Biochemist: The target is an FHA domain-containing protein from Cystobacter.

Target sequence: MGFSVVFIRSEPGFGGDTPMPLGTKTQVPAGVTVFLGRSTDAQIHMPDGTVARLHALLAVMPDKLRLLVVDLGSTNGIHAGGEQRQVTLLASGEEFRIANRYWFRVVLD

Starting nanobody, numbered sequentially along the chain: QVQLVESGGGLVQAGGSLRLSCAASGSTFGIVLMGWYRQAPGKQRELVAAIAIRDTIIYADSVKGRFTLSRDNAKNTVYLQMNSLKPEDTAVYYCNVKQLEAYWGQGTQVTVSS

A model of the two together, with the target as the first chain:
Amino acid sequence: MGFSVVFIRSEPGFGGDTPMPLGTKTQVPAGVTVFLGRSTDAQIHMPDGTVARLHALLAVMPDKLRLLVVDLGSTNGIHAGGEQRQVTLLASGEEFRIANRYWFRVVLD
Amino acid sequence: QVQLVESGGGLVQAGGSLRLSCAASGSTFGIVLMGWYRQAPGKQRELVAAIAIRDTIIYADSVKGRFTLSRDNAKNTVYLQMNSLKPEDTAVYYCNVKQLEAYWGQGTQVTVSS
Repeated sequence: MGFSVVFIRSEPGFGGDTPMPLGTKTQVPAGVTVFLGRSTDAQIHMPDGTVARLHALLAVMPDKLRLLVVDLGSTNGIHAGGEQRQVTLLASGEEFRIANRYWFRVVLD
Repeated sequence: QVQLVESGGGLVQAGGSLRLSCAASGSTFGIVLMGWYRQAPGKQRELVAAIAIRDTIIYADSVKGRFTLSRDNAKNTVYLQMNSLKPEDTAVYYCNVKQLEAYWGQGTQVTVSS
């Protein structure tokens, strides 16, 4: 069991190219730590200069109902729930933005 | 609230070693990450090493094999053993602890002379 993390859109006004196709899904299984970043070692790979090499860490919480997203020192942080945060907990259907541009939705599998 | 006590910085010649420590106290339940960032003059702060949930240990590529992060869970303390130091490691090193909010140490200078 786990979450899917879905790339859903770029913010308007930042220009055209996206680091991955819209709708791209990445699995975050329970018990697995997933990285988001520009590094090829990141499971959510974003080859974009505005994204830190290791930008965020994602893990399913023990309750299996929430996804933890932790900022790893990115310049722009993570935006969720209308606020910039270093740590956030997201329920199914909730969204986060990284690099002030790229939105993801988390969906319980 | 979390309070952080850092120690261990200083001046060392290239090839030498230093050990940094950071003890967290206060309301430490729910810590999801403890580690070290560094900032050299004119550069952005960067992650050096951290221990996150599920004992996931993260190192910057530039320090892998030379630096070792360890944790004493009973003391909520992390240690950064820095071996084979290079002038490029010269920076202010900041302890970081993340719960719902992030907490930062005051910073400790590490200077590596050639």

All structures and binding outcomes here are computational predictions, and none has been measured.

The first candidate is Leu33Phe in the binder's CDR1, where leucine only grazes target Val70 and Leu72. Is predicted binding tighter or looser?

Structural biologist: Tighter, so this becomes the parent. Phe33 rests against target Leu72, and the broad ring probably reaches hydrophobic surface that leucine hardly covered. The gain comes despite binder Ile53 leaving target Ala59 and binder Lys98 losing its hydrogen bond to the target's Asp71 backbone.

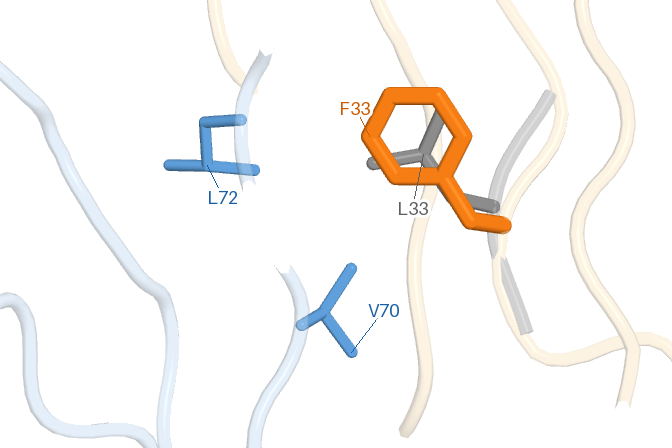
Leu33Phe beside target Val70 and Leu72, with the old side chain gray, the new one orange and target residues blue. These views use one predicted model apiece and draw its polar contacts as dashes; only those that persist from model to model count as bonds in the text.

Biochemist: Binder Val32, also in CDR1, lies against target Leu68 and Val87. Does Val32Arg make a weaker or stronger partner?

Structural biologist: Far weaker, the prediction says, and no reliable binding arrangement emerges. A long, charged side chain presumably suits this hydrophobic patch poorly.

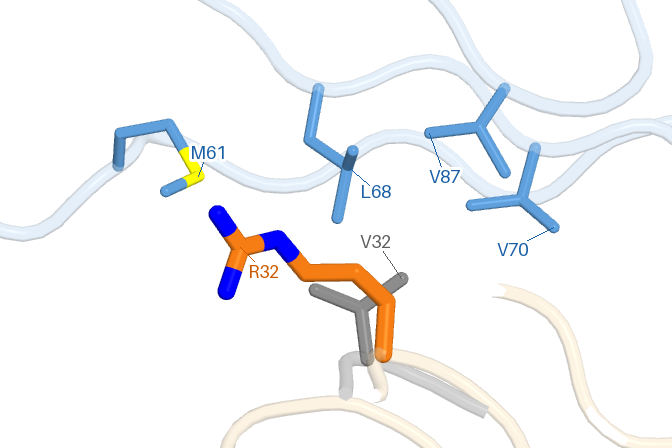
Val32Arg with target Met61, Leu68, Val70 and Val87.

Biochemist: In CDR3, Gln99 just brushes target Val87. What does Gln99Phe do to the grip?

Structural biologist: It weakens the modelled grip. The ring gets no more purchase on Val87, while binder Thr56 loses target Phe35 and binder Ala102 loses target Gln86. The added bulk may unsettle the fit indirectly.

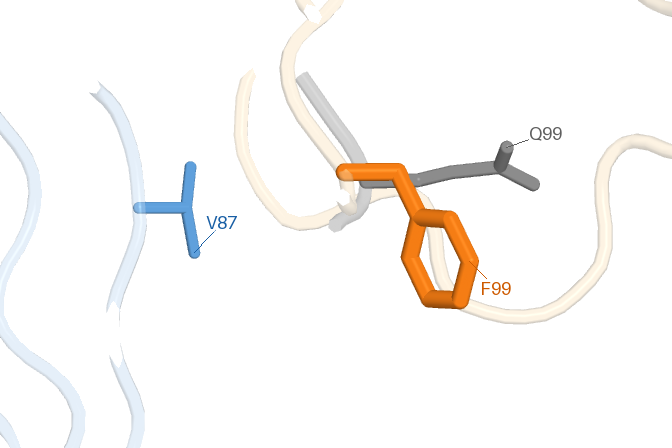
Gln99Phe near target Val87.

Biochemist: Take Phe33Tyr with Ile53Ser in CDR2. The old residues contact target Leu72 and Leu68, respectively. Help or hindrance?

Structural biologist: A major predicted hindrance, leaving no trustworthy model of the complex. Both changes put a hydroxyl where a nonpolar side chain met leucine, and serine also gives up bulk. Either could be responsible.

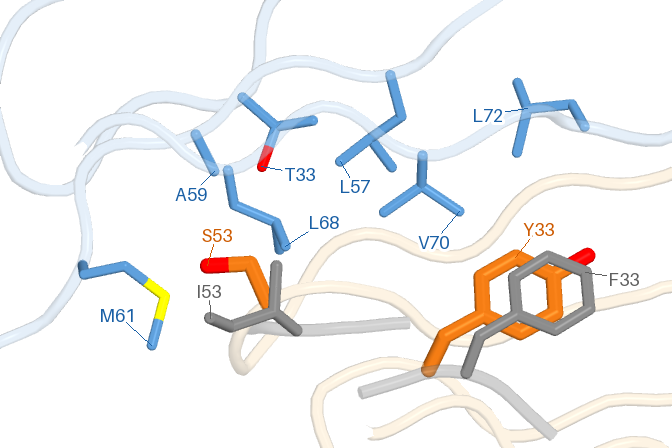
Ile53Ser and Phe33Tyr with target residues including Leu68, Val70 and Leu72.

Biochemist: Binder Ile58 sits against target Phe35 and Leu72, and binder Leu100 skims target Val87 and Leu89. Does Ile58Phe with Leu100Ile gain binding?

Structural biologist: No, it is predicted to lose a great deal, and its placement is uncertain. Both positions stay hydrophobic, so shape may be the problem, but I can't divide the blame.

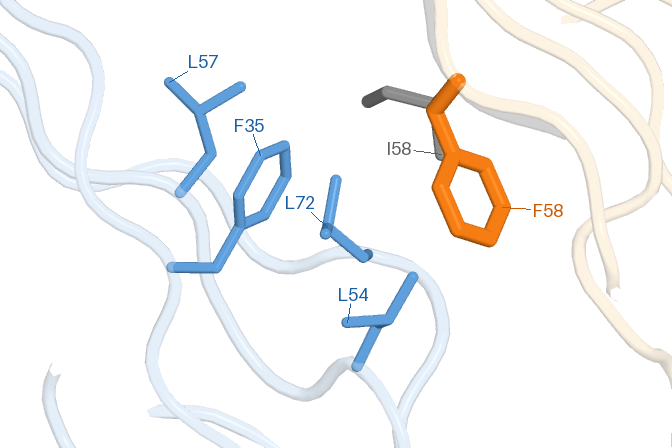
Ile58Phe, laid onto the parent's pose, with target Phe35, Leu54, Leu57 and Leu72.

Biochemist: Next is Ala52Tyr in CDR2 with Gln99Leu. The old residues lightly touch target Leu57 and Val87, respectively. Tighter or looser?

Structural biologist: Much looser in the prediction. Tyr52 hydrogen-bonds to target Thr33 and contacts Leu57 and Ala59, while Leu99 stays marginal. Binder Ile53 gains target Met61 and Pro62, but binder Arg54 loses target Gly31 and its hydrogen bond to the Val60 backbone. Tyrosine may be crowding the loop, though it isn't tested alone.

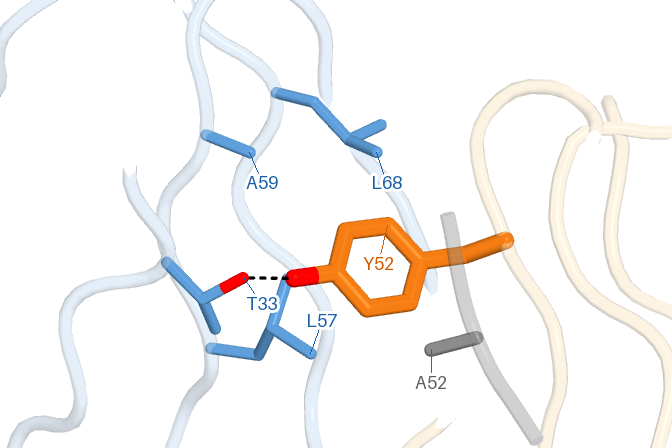
Ala52Tyr with target Thr33, Leu57, Ala59 and Leu68.

Biochemist: Leu100Asp replaces the binder leucine that skims target Val87 and Leu89. Weaker or stronger?

Structural biologist: Weaker, by the prediction. Asp100 only grazes target Arg85 and Val87, forming no salt bridge. Leucine's fit at this nonpolar edge may matter more than its faint contacts suggest.

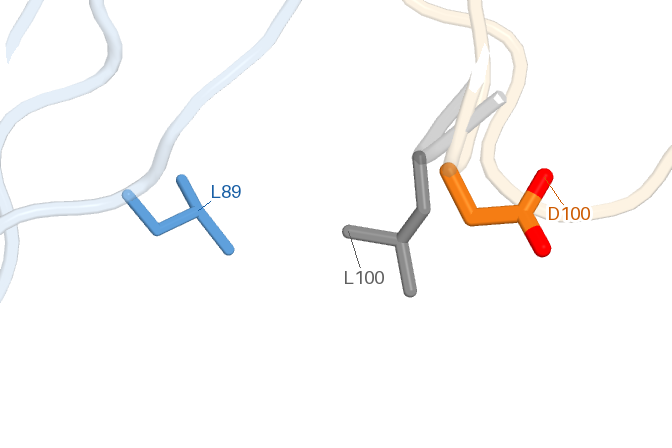
Leu100Asp near target Leu89.

Biochemist: Now Thr56Asn with Ile58Phe. Binder Thr56 hydrogen-bonds to target Thr33 and touches Phe35, and Ile58 meets target Phe35 and Leu72. How does the grip respond?

Structural biologist: It is expected to weaken. Asn56 keeps the hydrogen bond but loses Phe35, and Phe58 trades Leu72 for target Leu54. The binder shifts, losing its Arg54 contacts and the salt bridge from its Asp61 to target Arg53. The larger side chains perhaps don't fit the original arrangement.

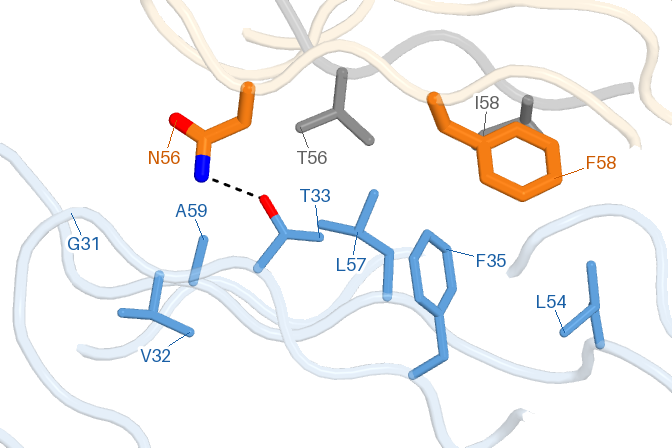
Thr56Asn and Ile58Phe with target residues including Thr33, Phe35 and Leu54.

Biochemist: What is the verdict on Arg54Asn with Gln99Arg? Binder Arg54 touches target Gly31 and hydrogen-bonds to the Val60 backbone, and Gln99 brushes target Val87.

Structural biologist: A predicted help, and the pair becomes the parent. Asn54 keeps Gly31 and hydrogen-bonds to target Thr33. Binder Ile53 also bonds to Thr33, through its backbone, and regains target Ala59, although binder Val32 loses target Val87. Arg99 remains peripheral. A shorter polar residue may seat CDR2 better, but neither change is isolated.

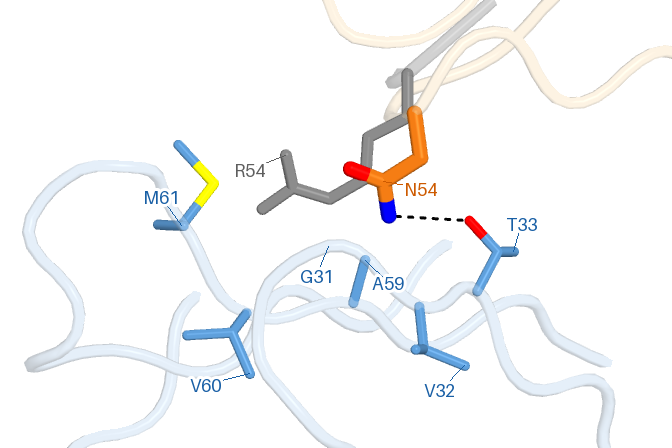
Arg54Asn with target residues including Gly31, Thr33 and Val60.

Biochemist: Binder Asp55 has no lasting target contact, and Ala102 rests on target Gln86. Is Asp55Gly with Ala102Gln a gain-of-binding candidate?

Structural biologist: No, the computed loss is large. Gln102 adds a hydrogen bond to Gln86 and Gly55 stays out of contact, while binder Ile53 loses target Thr33, Ala59 and Leu68. Glycine might loosen CDR2, or glutamine might be too large.

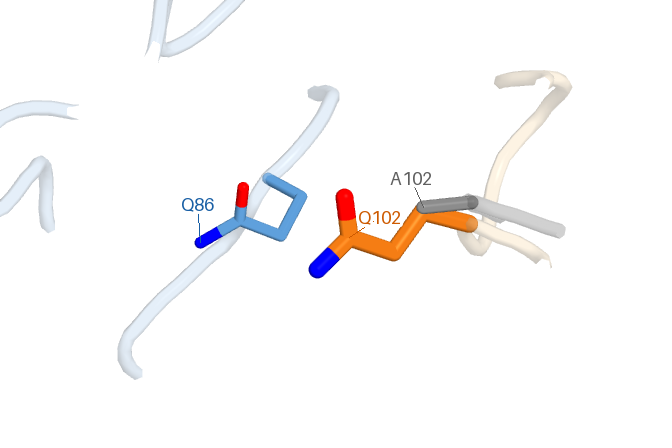
Ala102Gln beside target Gln86.

Biochemist: Phe33Leu swaps the ring lying on target Leu72 for the original leucine. Tighter or looser in this parent?

Structural biologist: Far looser, as modelled. Leu33 again hardly reaches target Val70 and Leu72. Binder Ile53 loses those same contacts, and binder Asp61 comes near the like charge of target Asp41. This single change supports the idea that the ring helps seat the binder.

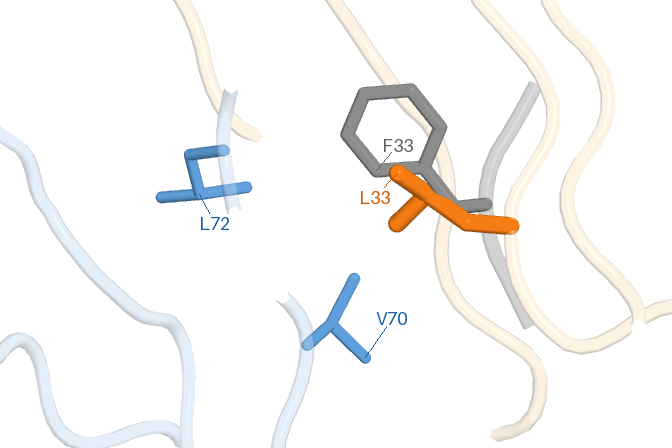
Phe33Leu beside target Val70 and Leu72.

Biochemist: And Leu100Ile alone, at the position skimming target Val87 and Leu89? A weaker or stronger partner?

Structural biologist: Weaker, it appears from the prediction. Ile100 grazes only Val87, and binder Ile53 loses its backbone bond to target Thr33. Since aspartate also fares worse, leucine's particular shape may count, though the local contacts explain little.

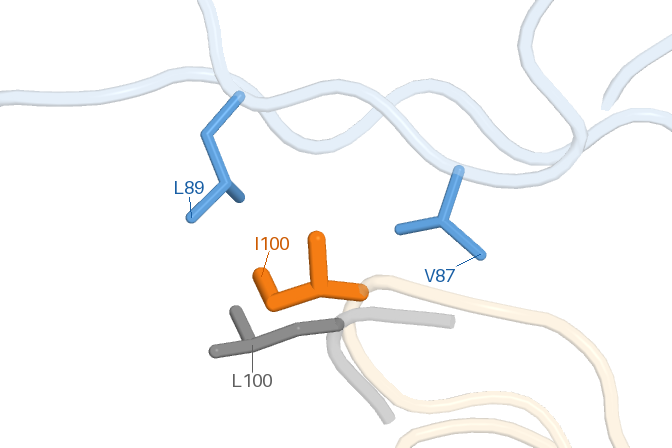
Leu100Ile near target Val87 and Leu89.

Biochemist: Binder Asn54 touches target Gly31 and hydrogen-bonds to Thr33. Does Asn54Thr strengthen or weaken the grip?

Structural biologist: It weakens the predicted grip. Thr54 keeps the hydrogen bond but loses Gly31, and binder Ile53 exchanges target Thr33, Ala59 and Leu68 for Pro62. Asparagine's geometry seems to suit this loop better than branched threonine does.

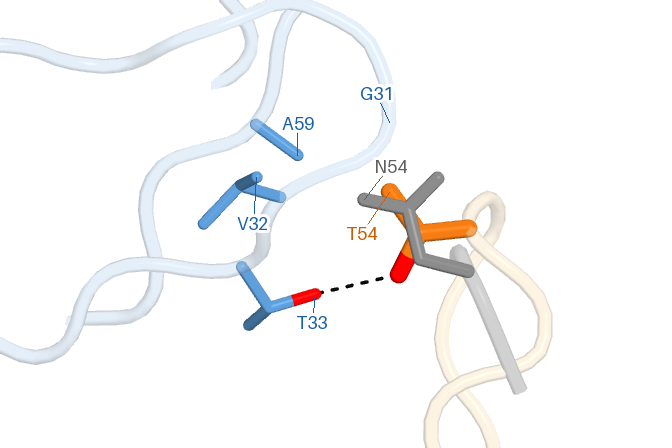
Asn54Thr with target Gly31, Val32, Thr33 and Ala59.

Biochemist: Consider Ile58Phe with Ala102Thr. Ile58 contacts target Phe35 and Leu72, and Ala102 contacts target Gln86. Help or hindrance?

Structural biologist: A large hindrance in the model. Phe58 keeps Phe35 but loses Leu72, which binder Leu47 picks up, and Thr102 scarcely meets Gln86. Either replacement may be too bulky. Phe58 has accompanied a predicted loss each time, but always with another change.

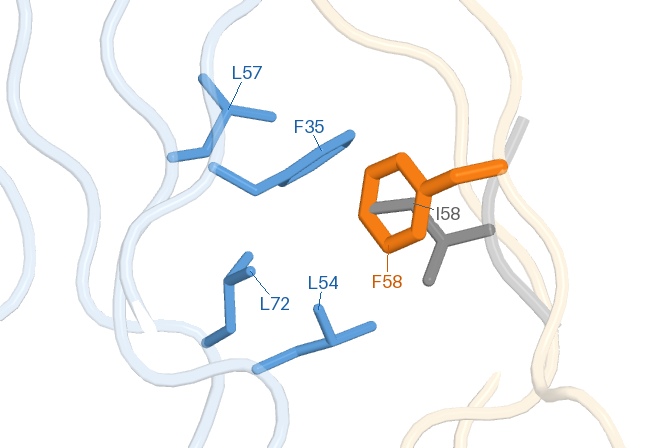
Ile58Phe with target Phe35, Leu54, Leu57 and Leu72.

Biochemist: Phe33Ile comes with Lys98Arg in CDR3. Phe33 covers target Leu72, and Lys98 lies along target Val70 and Val87. Is that a gain?

Structural biologist: No, predicted binding falls sharply, with no dependable structure for the complex. Losing the ring could suffice, judging by Phe33Leu. Arginine's broad head might also fit poorly beside the valines, but that effect can't be separated.

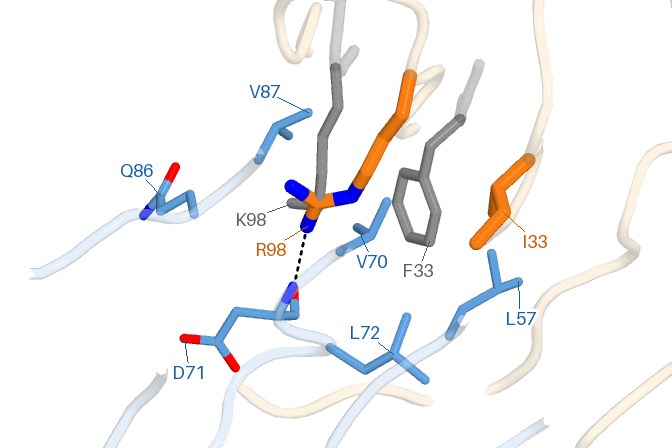
Lys98Arg and Phe33Ile with target residues including Val70, Leu72 and Val87.

Biochemist: What about Thr56Arg with Arg99Met? Thr56 hydrogen-bonds to target Thr33 and touches Phe35, while Arg99 brushes target Val87. Tighter or looser?

Structural biologist: Much looser, by computation. Arg56 touches both of threonine's partners but lacks the hydrogen bond, Met99 stays marginal, and binder Ile53 leaves target Ala59. Compact threonine may fit best here, though the change at 99 could contribute.

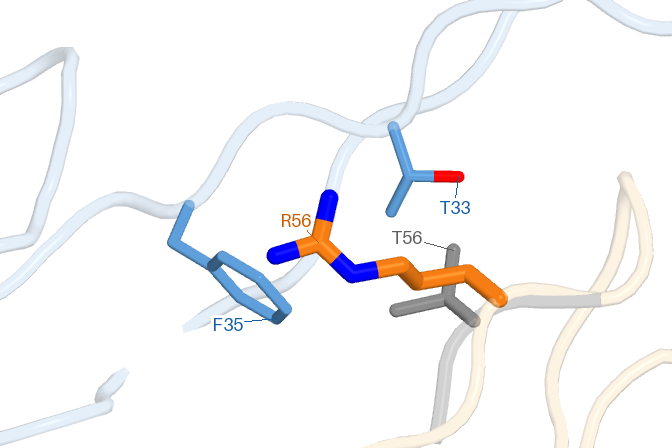
Thr56Arg beside target Thr33 and Phe35.

Biochemist: Phe33Pro and Ile58Leu replace residues that both contact target Leu72, with Ile58 also on Phe35. Weaker or stronger?

Structural biologist: Predicted to be far weaker, with no convincing placement on the target. Proline removes the aromatic ring and may distort the backbone, so this says little about Leu58 itself.

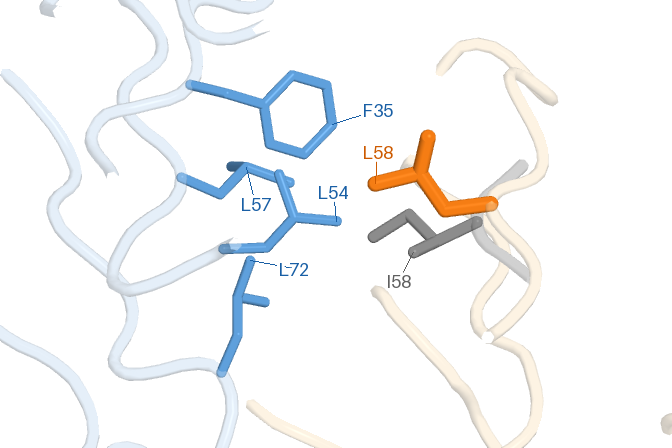
Ile58Leu, laid onto the parent's pose, with target Phe35, Leu54, Leu57 and Leu72.

Biochemist: Binder Ala52 only just reaches target Leu57, and Glu101 in CDR3 has no consistent partner. What do Ala52Val and Glu101Gln do to the grip?

Structural biologist: They strengthen it in the prediction, and both are kept. Val52 nestles against Leu57, while Gln101 stays out of contact. Binder Val32 regains target Val87, and binder Asn54 bonds to the backbone of target Val32. Binder Ile53 exchanges target Thr33, Ala59 and Leu68 for Pro62, so losing those contacts needn't be harmful in itself. Valine plausibly fills a small gap, but removing glutamate's charge could also contribute.

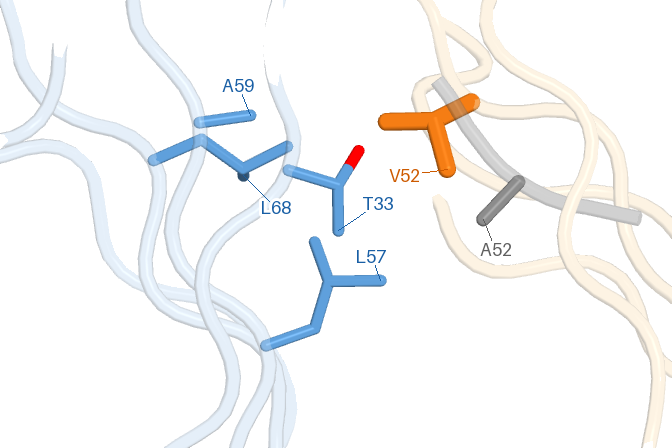
Ala52Val with target Thr33, Leu57, Ala59 and Leu68.

Biochemist: Which design is best overall?

Structural biologist: That last candidate, carrying Leu33Phe, Ala52Val, Arg54Asn, Gln99Arg and Glu101Gln. Its interface is confidently modelled, and it is predicted to bind far better than the starting nanobody.

Final sequence: QVQLVESGGGLVQAGGSLRLSCAASGSTFGIVFMGWYRQAPGKQRELVAAIVINDTIIYADSVKGRFTLSRDNAKNTVYLQMNSLKPEDTAVYYCNVKRLQAYWGQGTQVTVSS

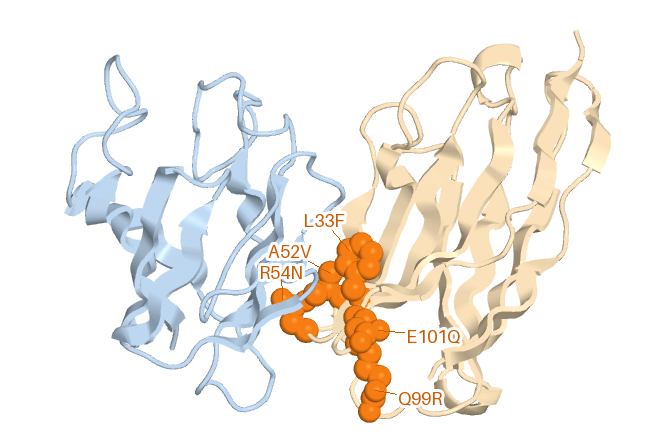
The whole final complex, with the target pale blue, the binder pale orange and side chains that differ from the start as orange spheres.

Biochemist: So what does this target want from a binder?

Structural biologist: The predictions favor closely fitted nonpolar side chains over its hydrophobic strands. The clearest case is binder Phe33 on target Leu72, where framework Tyr37 also makes contact and a backbone hydrogen bond. Binder Val32 covers target Met61, Leu68 and Val87, Lys98 lies along target Val70 and Val87, and small Ala102 meets target Gln86.

In CDR2, they favor modestly sized hydrophobic residues: Val52 on target Leu57, Ile53 on target Met61 and Pro62, and Ile58 on target Thr33, Phe35 and Leu57. Compact polar Asn54 and Thr56 suit the target loop at Val32. Several of these preferences rest on paired changes and are less certain.

They disfavor arginine at binder position 32, losing the ring at 33, threonine at 54, phenylalanine at 99, and aspartate or isoleucine in place of Leu100. More tentatively, they argue against bulky residues at 52, 56, 58 and 102, where even a new hydrogen bond can accompany weaker predicted binding.